Interviewer: The binder covers a patch of loops and short strands on a nuclease toxin of the HNH/Endo VII superfamily, from Eubacteriales.

The target, possibly one domain of the toxin, is: MKGYNSDYGGGGNGKAVNGEDYNGAGSKSVGRVDSVNITADVHSVPTTGEPNSVSKNYKDGKLDSERYYDGDGNAYLDIDYSDHGNPKTHPKVPHEHNIWFDNDGGFHRGRDKGINK

The starting antibody Fv is: VH: EVQLQESGPSLVKPSQTLSLTCSVTGDSITSGAQSWIRKFPGNKLEYMGYISSRGRAYYHPSLKSRISITRDTSKNQHYLQLSSVTTEDTATYYCANGIMNYWGEGTLVTVSA VL: DIVLTQSPATLSVTPGDSVSLSCRASQSKSINVHWYQQKSHESPRLLIKYTSKLASGIPSRFSGSGSGTDFTLSINSVETEDFGMYFCQQNSGVKFTFGGGTKLEIK

Modelled complex:
């Protein structure tokens, strides 16, 4: 099966090849999405996953976050839909975080920033 | 159908550089990660490293000073170089793609004086 | 770094038995584990991806489960073609590791 979408990617709400919806908040940072995985009430979402996929993490029945994986299966973008309840840091939601791996394979998650529309 | 095939010498002398080629058909090597793995006598596997879809290589820390993984996208091949080999590098060497859905047949490399 | 410890090192069974193979991670990092089978003179074969997803073409008698530090490969009613080595593997970020393997052999 060649479920490869060669466009920009979703850039927001859309359907993966397996018929599952993803949100994406309209972000232009969202690349190709071939499948959607659902998780609930996990402490942290894995830093690697299926190539060209998104993991939608729900807390208390509400979408909490999405983690996007590139063609190598590496996380590259988080979109947070909750502010995590911190009274001293209430960043506007939704927001995104860039994710990258350094030369030694170390995982890095950047600062929250507004959705790249 | 994706197929991978390793090629290179089966005998290498200590202190030399081991050079292997992985030839891939049925998919582009730029579609995902392309990995090298070796199996030692005694059935132990070691993940050596991979080259990403975008061409960035990542290596096992124990090999960091001796290993190089590169590719030629026009030939749809990727390459392993392991320098300064010793008899402890004797193993069957495999290439694999993606999350290692497809593996090559493997090639036994013996390091011997 | 995450170390994967597989147990037992060898498991001797009769065809038709149901078995479970263990893979324990040294850290609880919300990892996924992949499982591979390697028979004599063959290349490894992906059985289970992302802890519990059956790989394409793999018989349904194979299943995977686990979370945190404890992961399990189960084989319901072992068949003669199932004997061989079994490896778990994880990648934490771009750092990949294999477990030491479990040999499944005929009793």
């Amino acid at each position: 099966m060649k479920g490869y979408n060669s466009d920009y990617g979703g850039g927001g709400n859309g359907k993966a090849v397996n018929g599952e919806d993803y949100n994406g908040a309209g972000s232009k940072s969202v690349g190709r999405v071939d499948s959607v995985n659902i998780t609930a009430d996990v402490h942290s979402v894995p830093t690697t996953g299926e190539p060209n996929s998104v993991s939608k993490n729900y807390k208390d029945g509400k979408l909490d976050s999405e983690r996007y994986y590139d063609g190598d299966g590496n996380a590259y973008l988080d979109i947070d839909y909750s502010d995590h309840g911190n009274p001293k840091t209430h960043p506007k939601v939704p927001h995104e975080h860039n994710i990258w791996f350094d030369n030694d394979g170390g995982f890095h998650r950047g600062r929250d920033k507004g959705i790249n529309k | 159908e994706v197929q991978l095939q390793e090629s290179g010498p089966s005998l290498v002398k200590p202190s030399q550089t081991l050079s292997l080629t992985c030839s891939v058909t049925g998919d582009s090597i730029t579609s995902g990660a392309q990995s090298w793995i070796r199996k030692f006598p005694g059935n132990k596997l070691e993940y050596m490293g991979y080259i990403s879809s975008r061409g960035r290589a990542y290596y096992h820390p124990s090999l960091k000073s001796r290993i190089s993984i590169t590719r030629d996208t026009s030939k749809n091949q990727h390459y392993l170089q392991l320098s300064s080999v010793t008899t402890e590098d004797t193993a069957t060497y495999y290439c694999a793609n993606g999350i290692m859905n497809y593996w090559g047949e493997g090639t036994l490399v013996t390091v011997s004086a | 770094d995450i170390v994967l410890t597989q147990s037992p090192a060898t498991l001797s069974v009769t065809p038709g038995d149901s078995v479970s193979l263990s893979c324990r991670a040294s850290q609880s990092k919300s990892i996924n584990v992949h499982w591979y089978q390697q028979k004599s003179h063959e290349s490894p074969r992906l059985l289970i991806k992302y802890t519990s997803k059956l790989a394409s073409g793999i018989p349904s008698r194979f299943s995977g489960s686990g979370s945190g530090t404890d992961f399990t490969l189960s084989i319901n009613s072992v068949e003669t073609e199932d004997f061989g080595m079994y490896f778990c593997q994880q990648n934490s970020g771009v750092k990949f590791t294999f477990g030491g393997g479990t040999k499944l052999e005929i009793k």

What does that surface offer?

Designer: A loop from S44 to P51, a turn around D72, and a hairpin from F101 to G105. Target residues have no prefix, while H: and L: mark the binder's heavy and light chains, each numbered sequentially. All structures and binding changes here are computed, and none is measured in a lab.

Interviewer: L:N91 hydrogen-bonds to T48 through its backbone and side chain. Can you tell me whether L:N91D improves or worsens binding?

Designer: It improves predicted binding, so this design becomes the parent sequence. The aspartate rests against T48 without those bonds, while L:N32 gains one to the T48 backbone. The benefit may come through that neighbor.

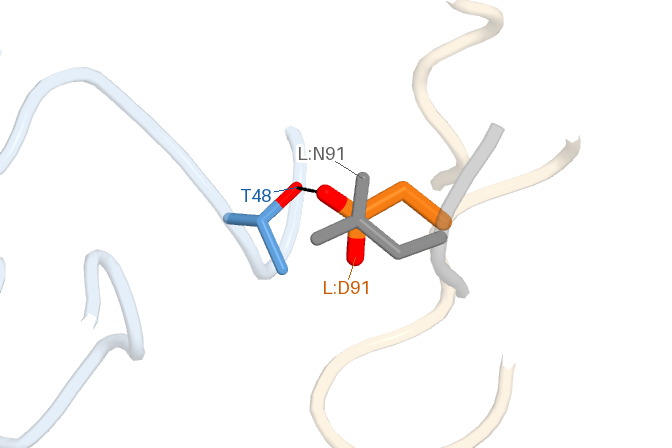
L:N91D beside T48, with the old side chain gray, the new one orange and the target blue. The close-ups each come from a single predicted structure, whose polar contacts are dashed; the discussion ignores those that don't recur across predictions.

Interviewer: H:S52 only grazes D72. Does H:S52E leave binding intact?

Designer: No, it severely impairs predicted binding. The model finds no reliable pose. A longer, acidic side chain might crowd or repel D72.

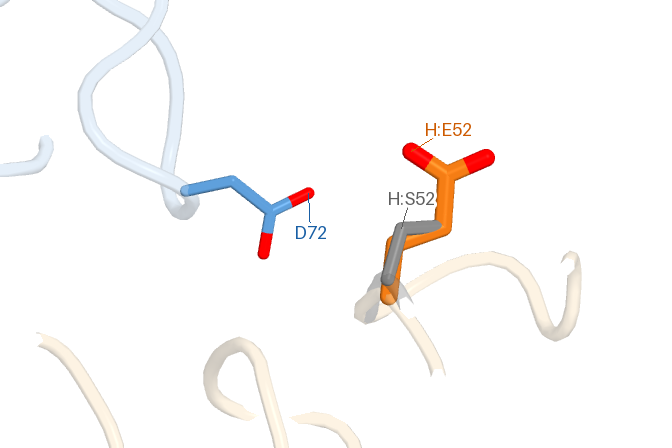
H:S52E with target residue D72.

Interviewer: H:G32 brushes G71 and D72, and H:G98 has no lasting target contact. Would H:G32N with H:G98R help or hurt?

Designer: Help, in the prediction, and both enter the parent sequence. H:N32 still only brushes the turn, while H:R98 hydrogen-bonds to the D72 backbone. Arginine's reach and charge plausibly suit this acidic spot, but neither replacement can take the credit alone.

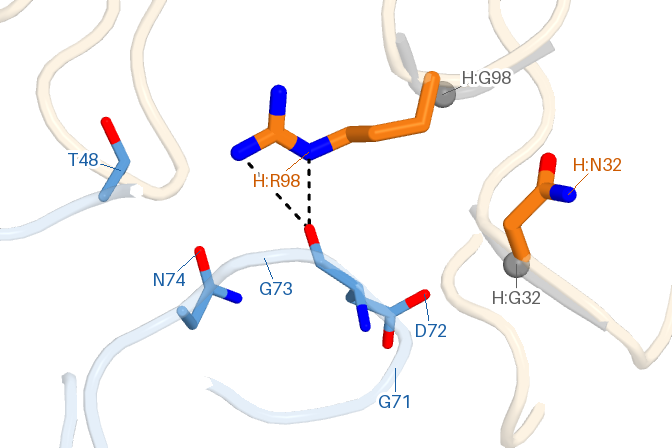
H:G32N and H:G98R with T48 and the G71 to N74 turn.

Interviewer: L:Y50 lies against T48, G49 and E50, and hydrogen-bonds to the G49 backbone. Quick question: does L:Y50H make it bind better?

Designer: No, it is predicted to bind worse. Histidine still meets G49 and E50 but loses the bond and the T48 contact, and L:K53 loses its salt bridge to E50. The smaller ring probably lacks the reach.

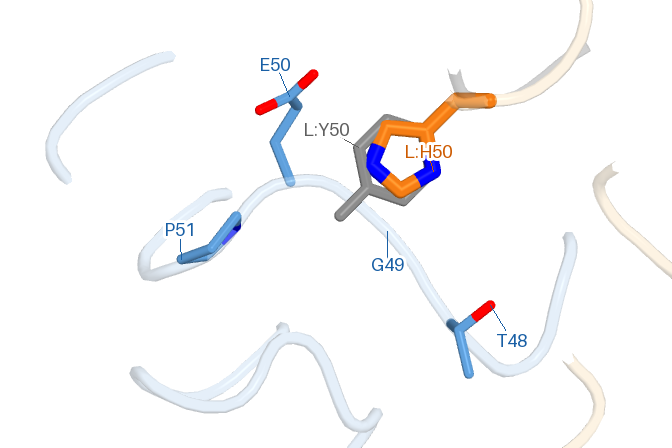
L:Y50H with T48, G49, E50 and P51.

Interviewer: H:R56 hydrogen-bonds to N103. Does H:R56S improve or worsen binding?

Designer: Neither; it looks neutral in the model, so the parent sequence keeps arginine. Serine makes no sustained contact, and the bond from L:K53 to N37 also goes. Both bonds seem dispensable in this pose.

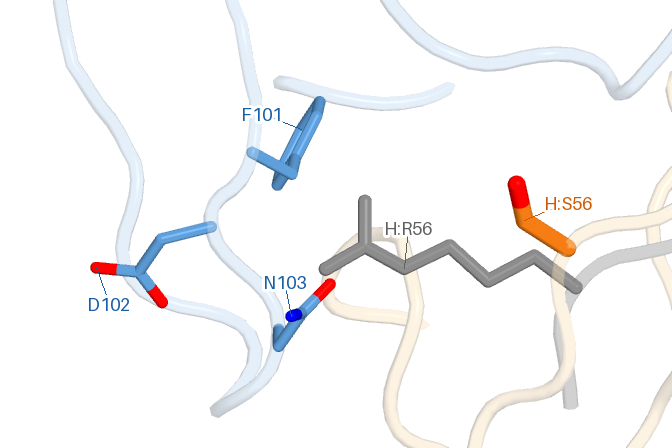
H:R56S with F101, D102 and N103.

Interviewer: H:R98 bonds to the D72 backbone. L:S30 bonds to S44 and, through its backbone, to T47. Do H:R98T and L:S30L together leave binding intact?

Designer: No, they impair predicted binding. Threonine hardly reaches D72, and leucine leans on S44 without serine's bonds, although L:Y50 picks up P51. Lost hydrogen bonds at either site could be responsible.

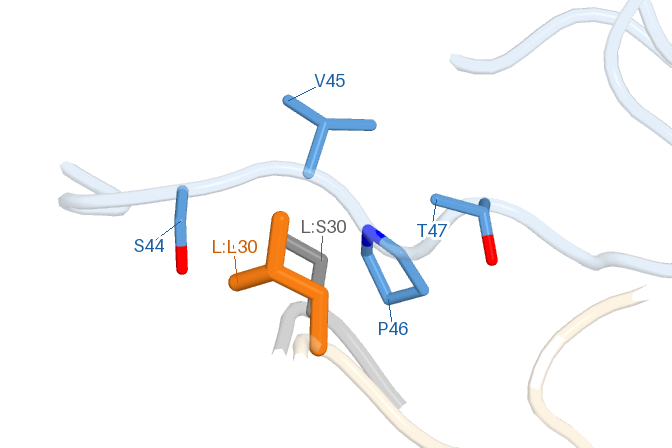
L:S30L with target residues S44 to T47.

Interviewer: H:N32 lightly touches G71 and D72. Would H:N32H help or hurt?

Designer: Neither, really, by the prediction, and asparagine stays. Histidine just skims D72, so this position probably contributes little direct contact.

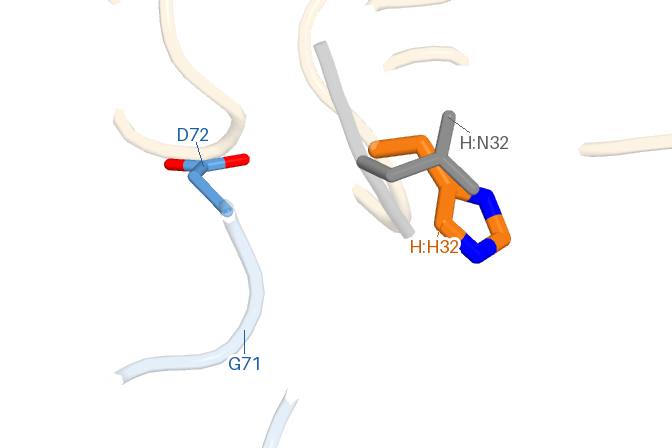
H:N32H with G71 and D72.

Interviewer: L:G93 makes glancing contact with T47, T48, N74 and F101. Does L:G93H make it bind better?

Designer: No, predicted binding stays about the same, and glycine is retained. Histidine settles against F101 and H:Y50 gains a bond to N74. However, L:V94 leaves G105 and L:K95 loses its bond to the D104 backbone, so the changes may cancel.

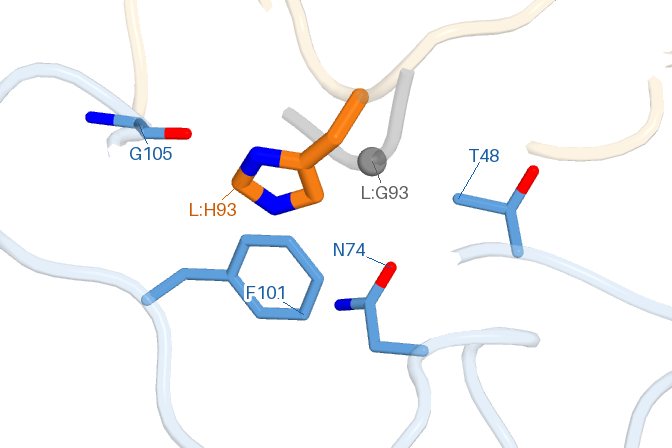
L:G93H with T48, N74, F101 and G105.

Interviewer: H:S52 grazes D72, and in the current parent sequence L:D91 both touches and hydrogen-bonds to T48. Do H:S52K and L:D91I together improve or worsen binding?

Designer: They worsen predicted binding greatly, leaving no dependable pose. Isoleucine cannot make aspartate's hydrogen bond. Lysine, like glutamate earlier, may be too long for H:52, though this pair cannot establish that.

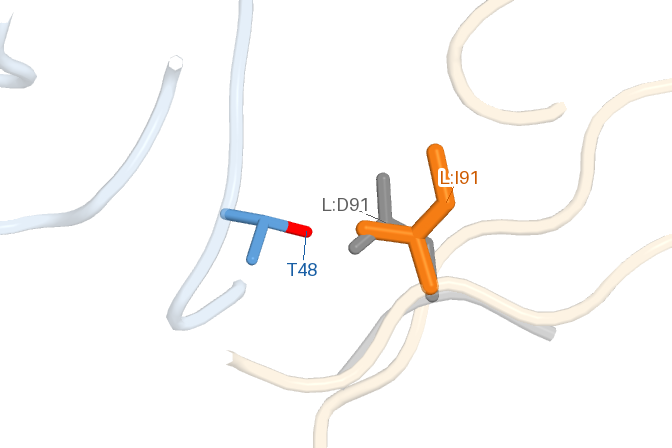
L:D91I with target residue T48.

Interviewer: Starting from that same contact with T48, does the reversal L:D91N leave binding intact?

Designer: No, predicted binding falls sharply, and the pose becomes uncertain. Asparagine was tolerated in the starting design, so the aspartate's charge may matter more now that H:N32 and H:R98 are present. The contacts don't explain why.

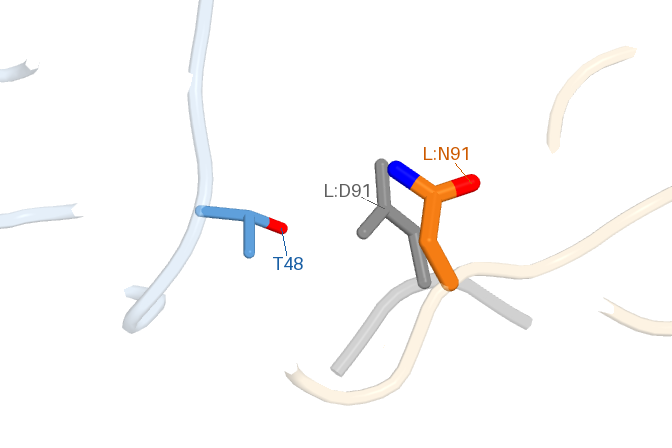
L:D91N with target residue T48.

Interviewer: Would L:D91F, again replacing the aspartate bonded to T48, help or hurt?

Designer: Hurt, and heavily, according to the model, which cannot place the binder with confidence. Phenylalanine adds bulk and removes the charge. Since similarly sized asparagine also fares poorly, charge is the likelier common factor.

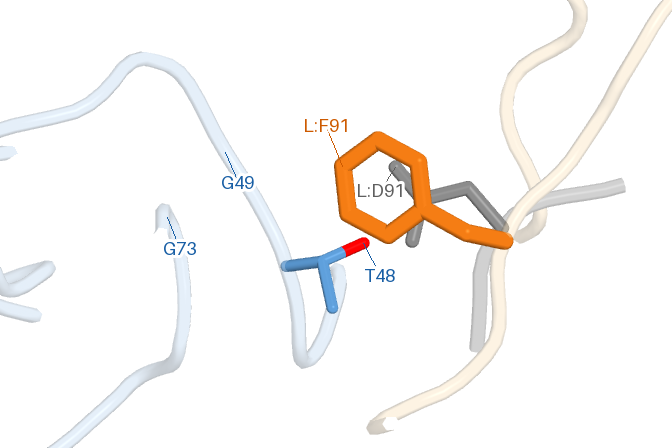
L:D91F with T48, G49 and G73.

Interviewer: L:S30 has its bonds to S44 and T47. Does L:S30Q make it bind better?

Designer: No, computed binding is about level, so serine remains. Glutamine gives up the S44 bond but keeps a backbone bond with T47 and lies along S44, P46 and T47. That extra contact may compensate.

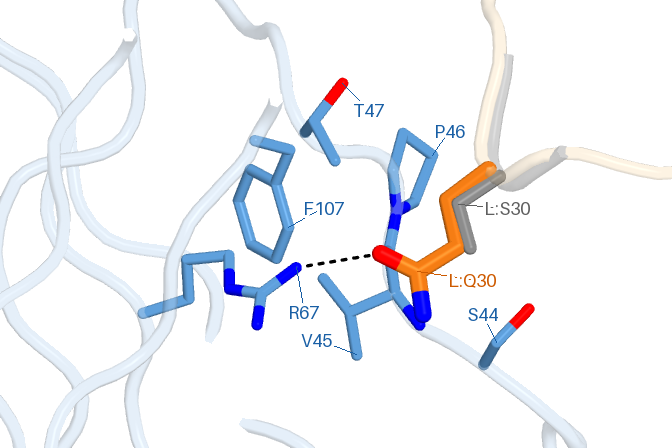
L:S30Q with S44 to T47, R67 and F107.

Interviewer: H:S53 hydrogen-bonds to D72 through its side chain and backbone. Does H:S53L improve or worsen binding?

Designer: Neither; the prediction is neutral, and the parent sequence stands. Leucine keeps the backbone bond and rests on G71, perhaps offsetting the loss of both the hydroxyl and the bond from H:A33 to D72.

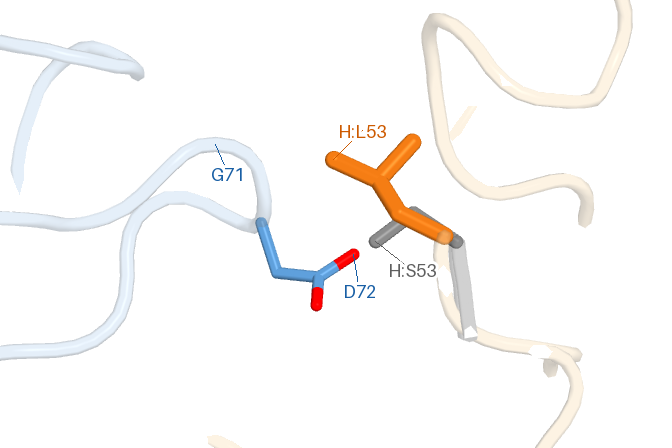
H:S53L with G71 and D72.

Interviewer: L:K29 has no persistent contact with the target. Does L:K29V leave binding intact?

Designer: Yes, and it greatly improves predicted binding, giving a new parent sequence. Valine itself only grazes P46, but the pose shifts. H:Y50 bonds to N74, H:R56 bonds to the F101 backbone, and H:Y58 takes over G105 from L:V94. L:S30 loses its S44 bond, and L:D91 its packing against T48. A compact hydrophobic residue may reshape this light-chain loop and let the whole Fv sit differently.

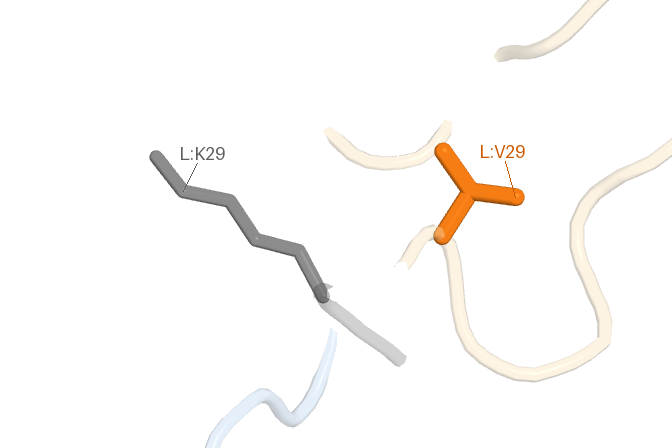
L:K29V with the earlier binder overlaid on this design's pose, and no target residue near enough to draw.

Interviewer: L:S30 now rests on P46, while L:Y50 covers G49 and E50 and bonds to their backbone. Would L:S30G with L:Y50H help or hurt?

Designer: Hurt, by a large predicted margin. Glycine scarcely meets P46, and histidine keeps only its contact with E50. Also gone are the L:S28 bond to D41, the L:I31 contact with N37 and the L:K53 salt bridge to E50. Histidine alone was unfavorable earlier, so it probably contributes, but glycine's share is unknown.

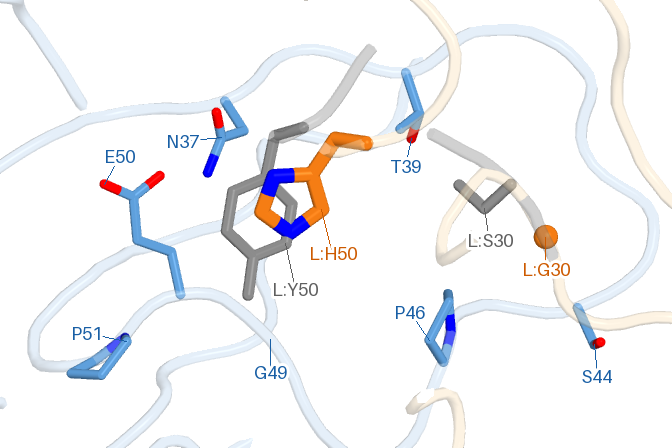
L:S30G and L:Y50H with N37, T39, S44, P46 and G49 to P51.

Interviewer: With L:Y50 making those same contacts with G49 and E50, does L:Y50F make it bind better?

Designer: No, it is predicted to bind far worse. The ring still covers both residues, but the backbone bonds vanish, as does the L:S28 bond to D41. Only a hydroxyl has been removed, which suggests that it anchors this loop.

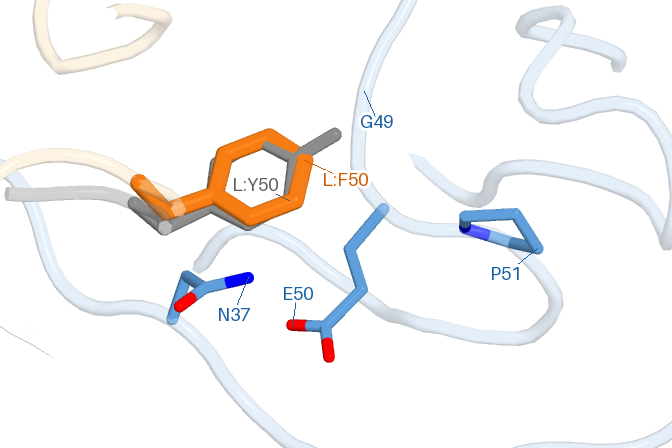
L:Y50F with N37, G49, E50 and P51.

Interviewer: L:S28 hydrogen-bonds to D41. Does L:S28Y improve or worsen binding?

Designer: Neither; it looks neutral in the model and is not carried forward. Tyrosine keeps the bond and lies against D41 and H43, while L:S30 also bonds to D41. This edge seems to accept bulk without rewarding it.

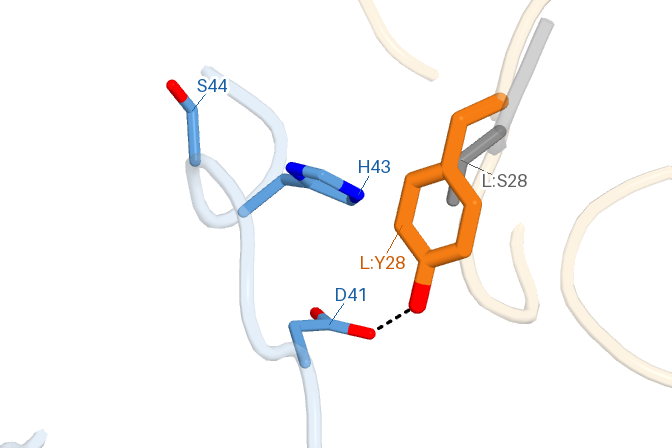
L:S28Y with D41, H43 and S44.

Interviewer: Which design is best overall?

Designer: The one carrying L:N91D, H:G32N, H:G98R and L:K29V. Its modelled interface is confident, and its predicted binding is far better than at the start.

Its sequence is: VH: EVQLQESGPSLVKPSQTLSLTCSVTGDSITSNAQSWIRKFPGNKLEYMGYISSRGRAYYHPSLKSRISITRDTSKNQHYLQLSSVTTEDTATYYCANRIMNYWGEGTLVTVSA VL: DIVLTQSPATLSVTPGDSVSLSCRASQSVSINVHWYQQKSHESPRLLIKYTSKLASGIPSRFSGSGSGTDFTLSINSVETEDFGMYFCQQDSGVKFTFGGGTKLEIK

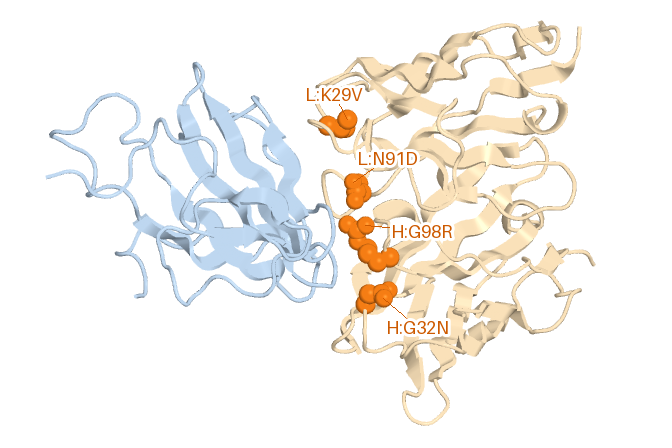
The final complex, with the target pale blue, the binder pale orange and the changed side chains as orange spheres.

Interviewer: What does this target want from a binder?

Designer: The predictions favor a binder that hydrogen-bonds to the exposed backbone from T47 to E50. That means tyrosine at L:50, with its hydroxyl, and aspartate at L:91, supported by L:N32 and the backbone of L:S92 and L:G93. Lysines at L:49 and L:53 pair with E50, and valine at L:29 appears to help indirectly, through the pose.

At the D72 turn, they favor a small serine at H:52 and arginine at H:98, which reaches the backbone of both G49 and D72, though it is never changed alone. H:A33 and H:S53 also bond to D72, and H:Y50 to N74. The hairpin meets H:R56, H:Y58 and L:V94, with H:K64 pairing with D104.

The replacements that come out neutral at H:32, H:53, H:56, L:28, L:30 and L:93 suggest some freedom there, although all but L:28 are assessed before the pose shifts. The predictions argue against glutamate at H:52, histidine or phenylalanine at L:50, and giving up the negative charge at L:91.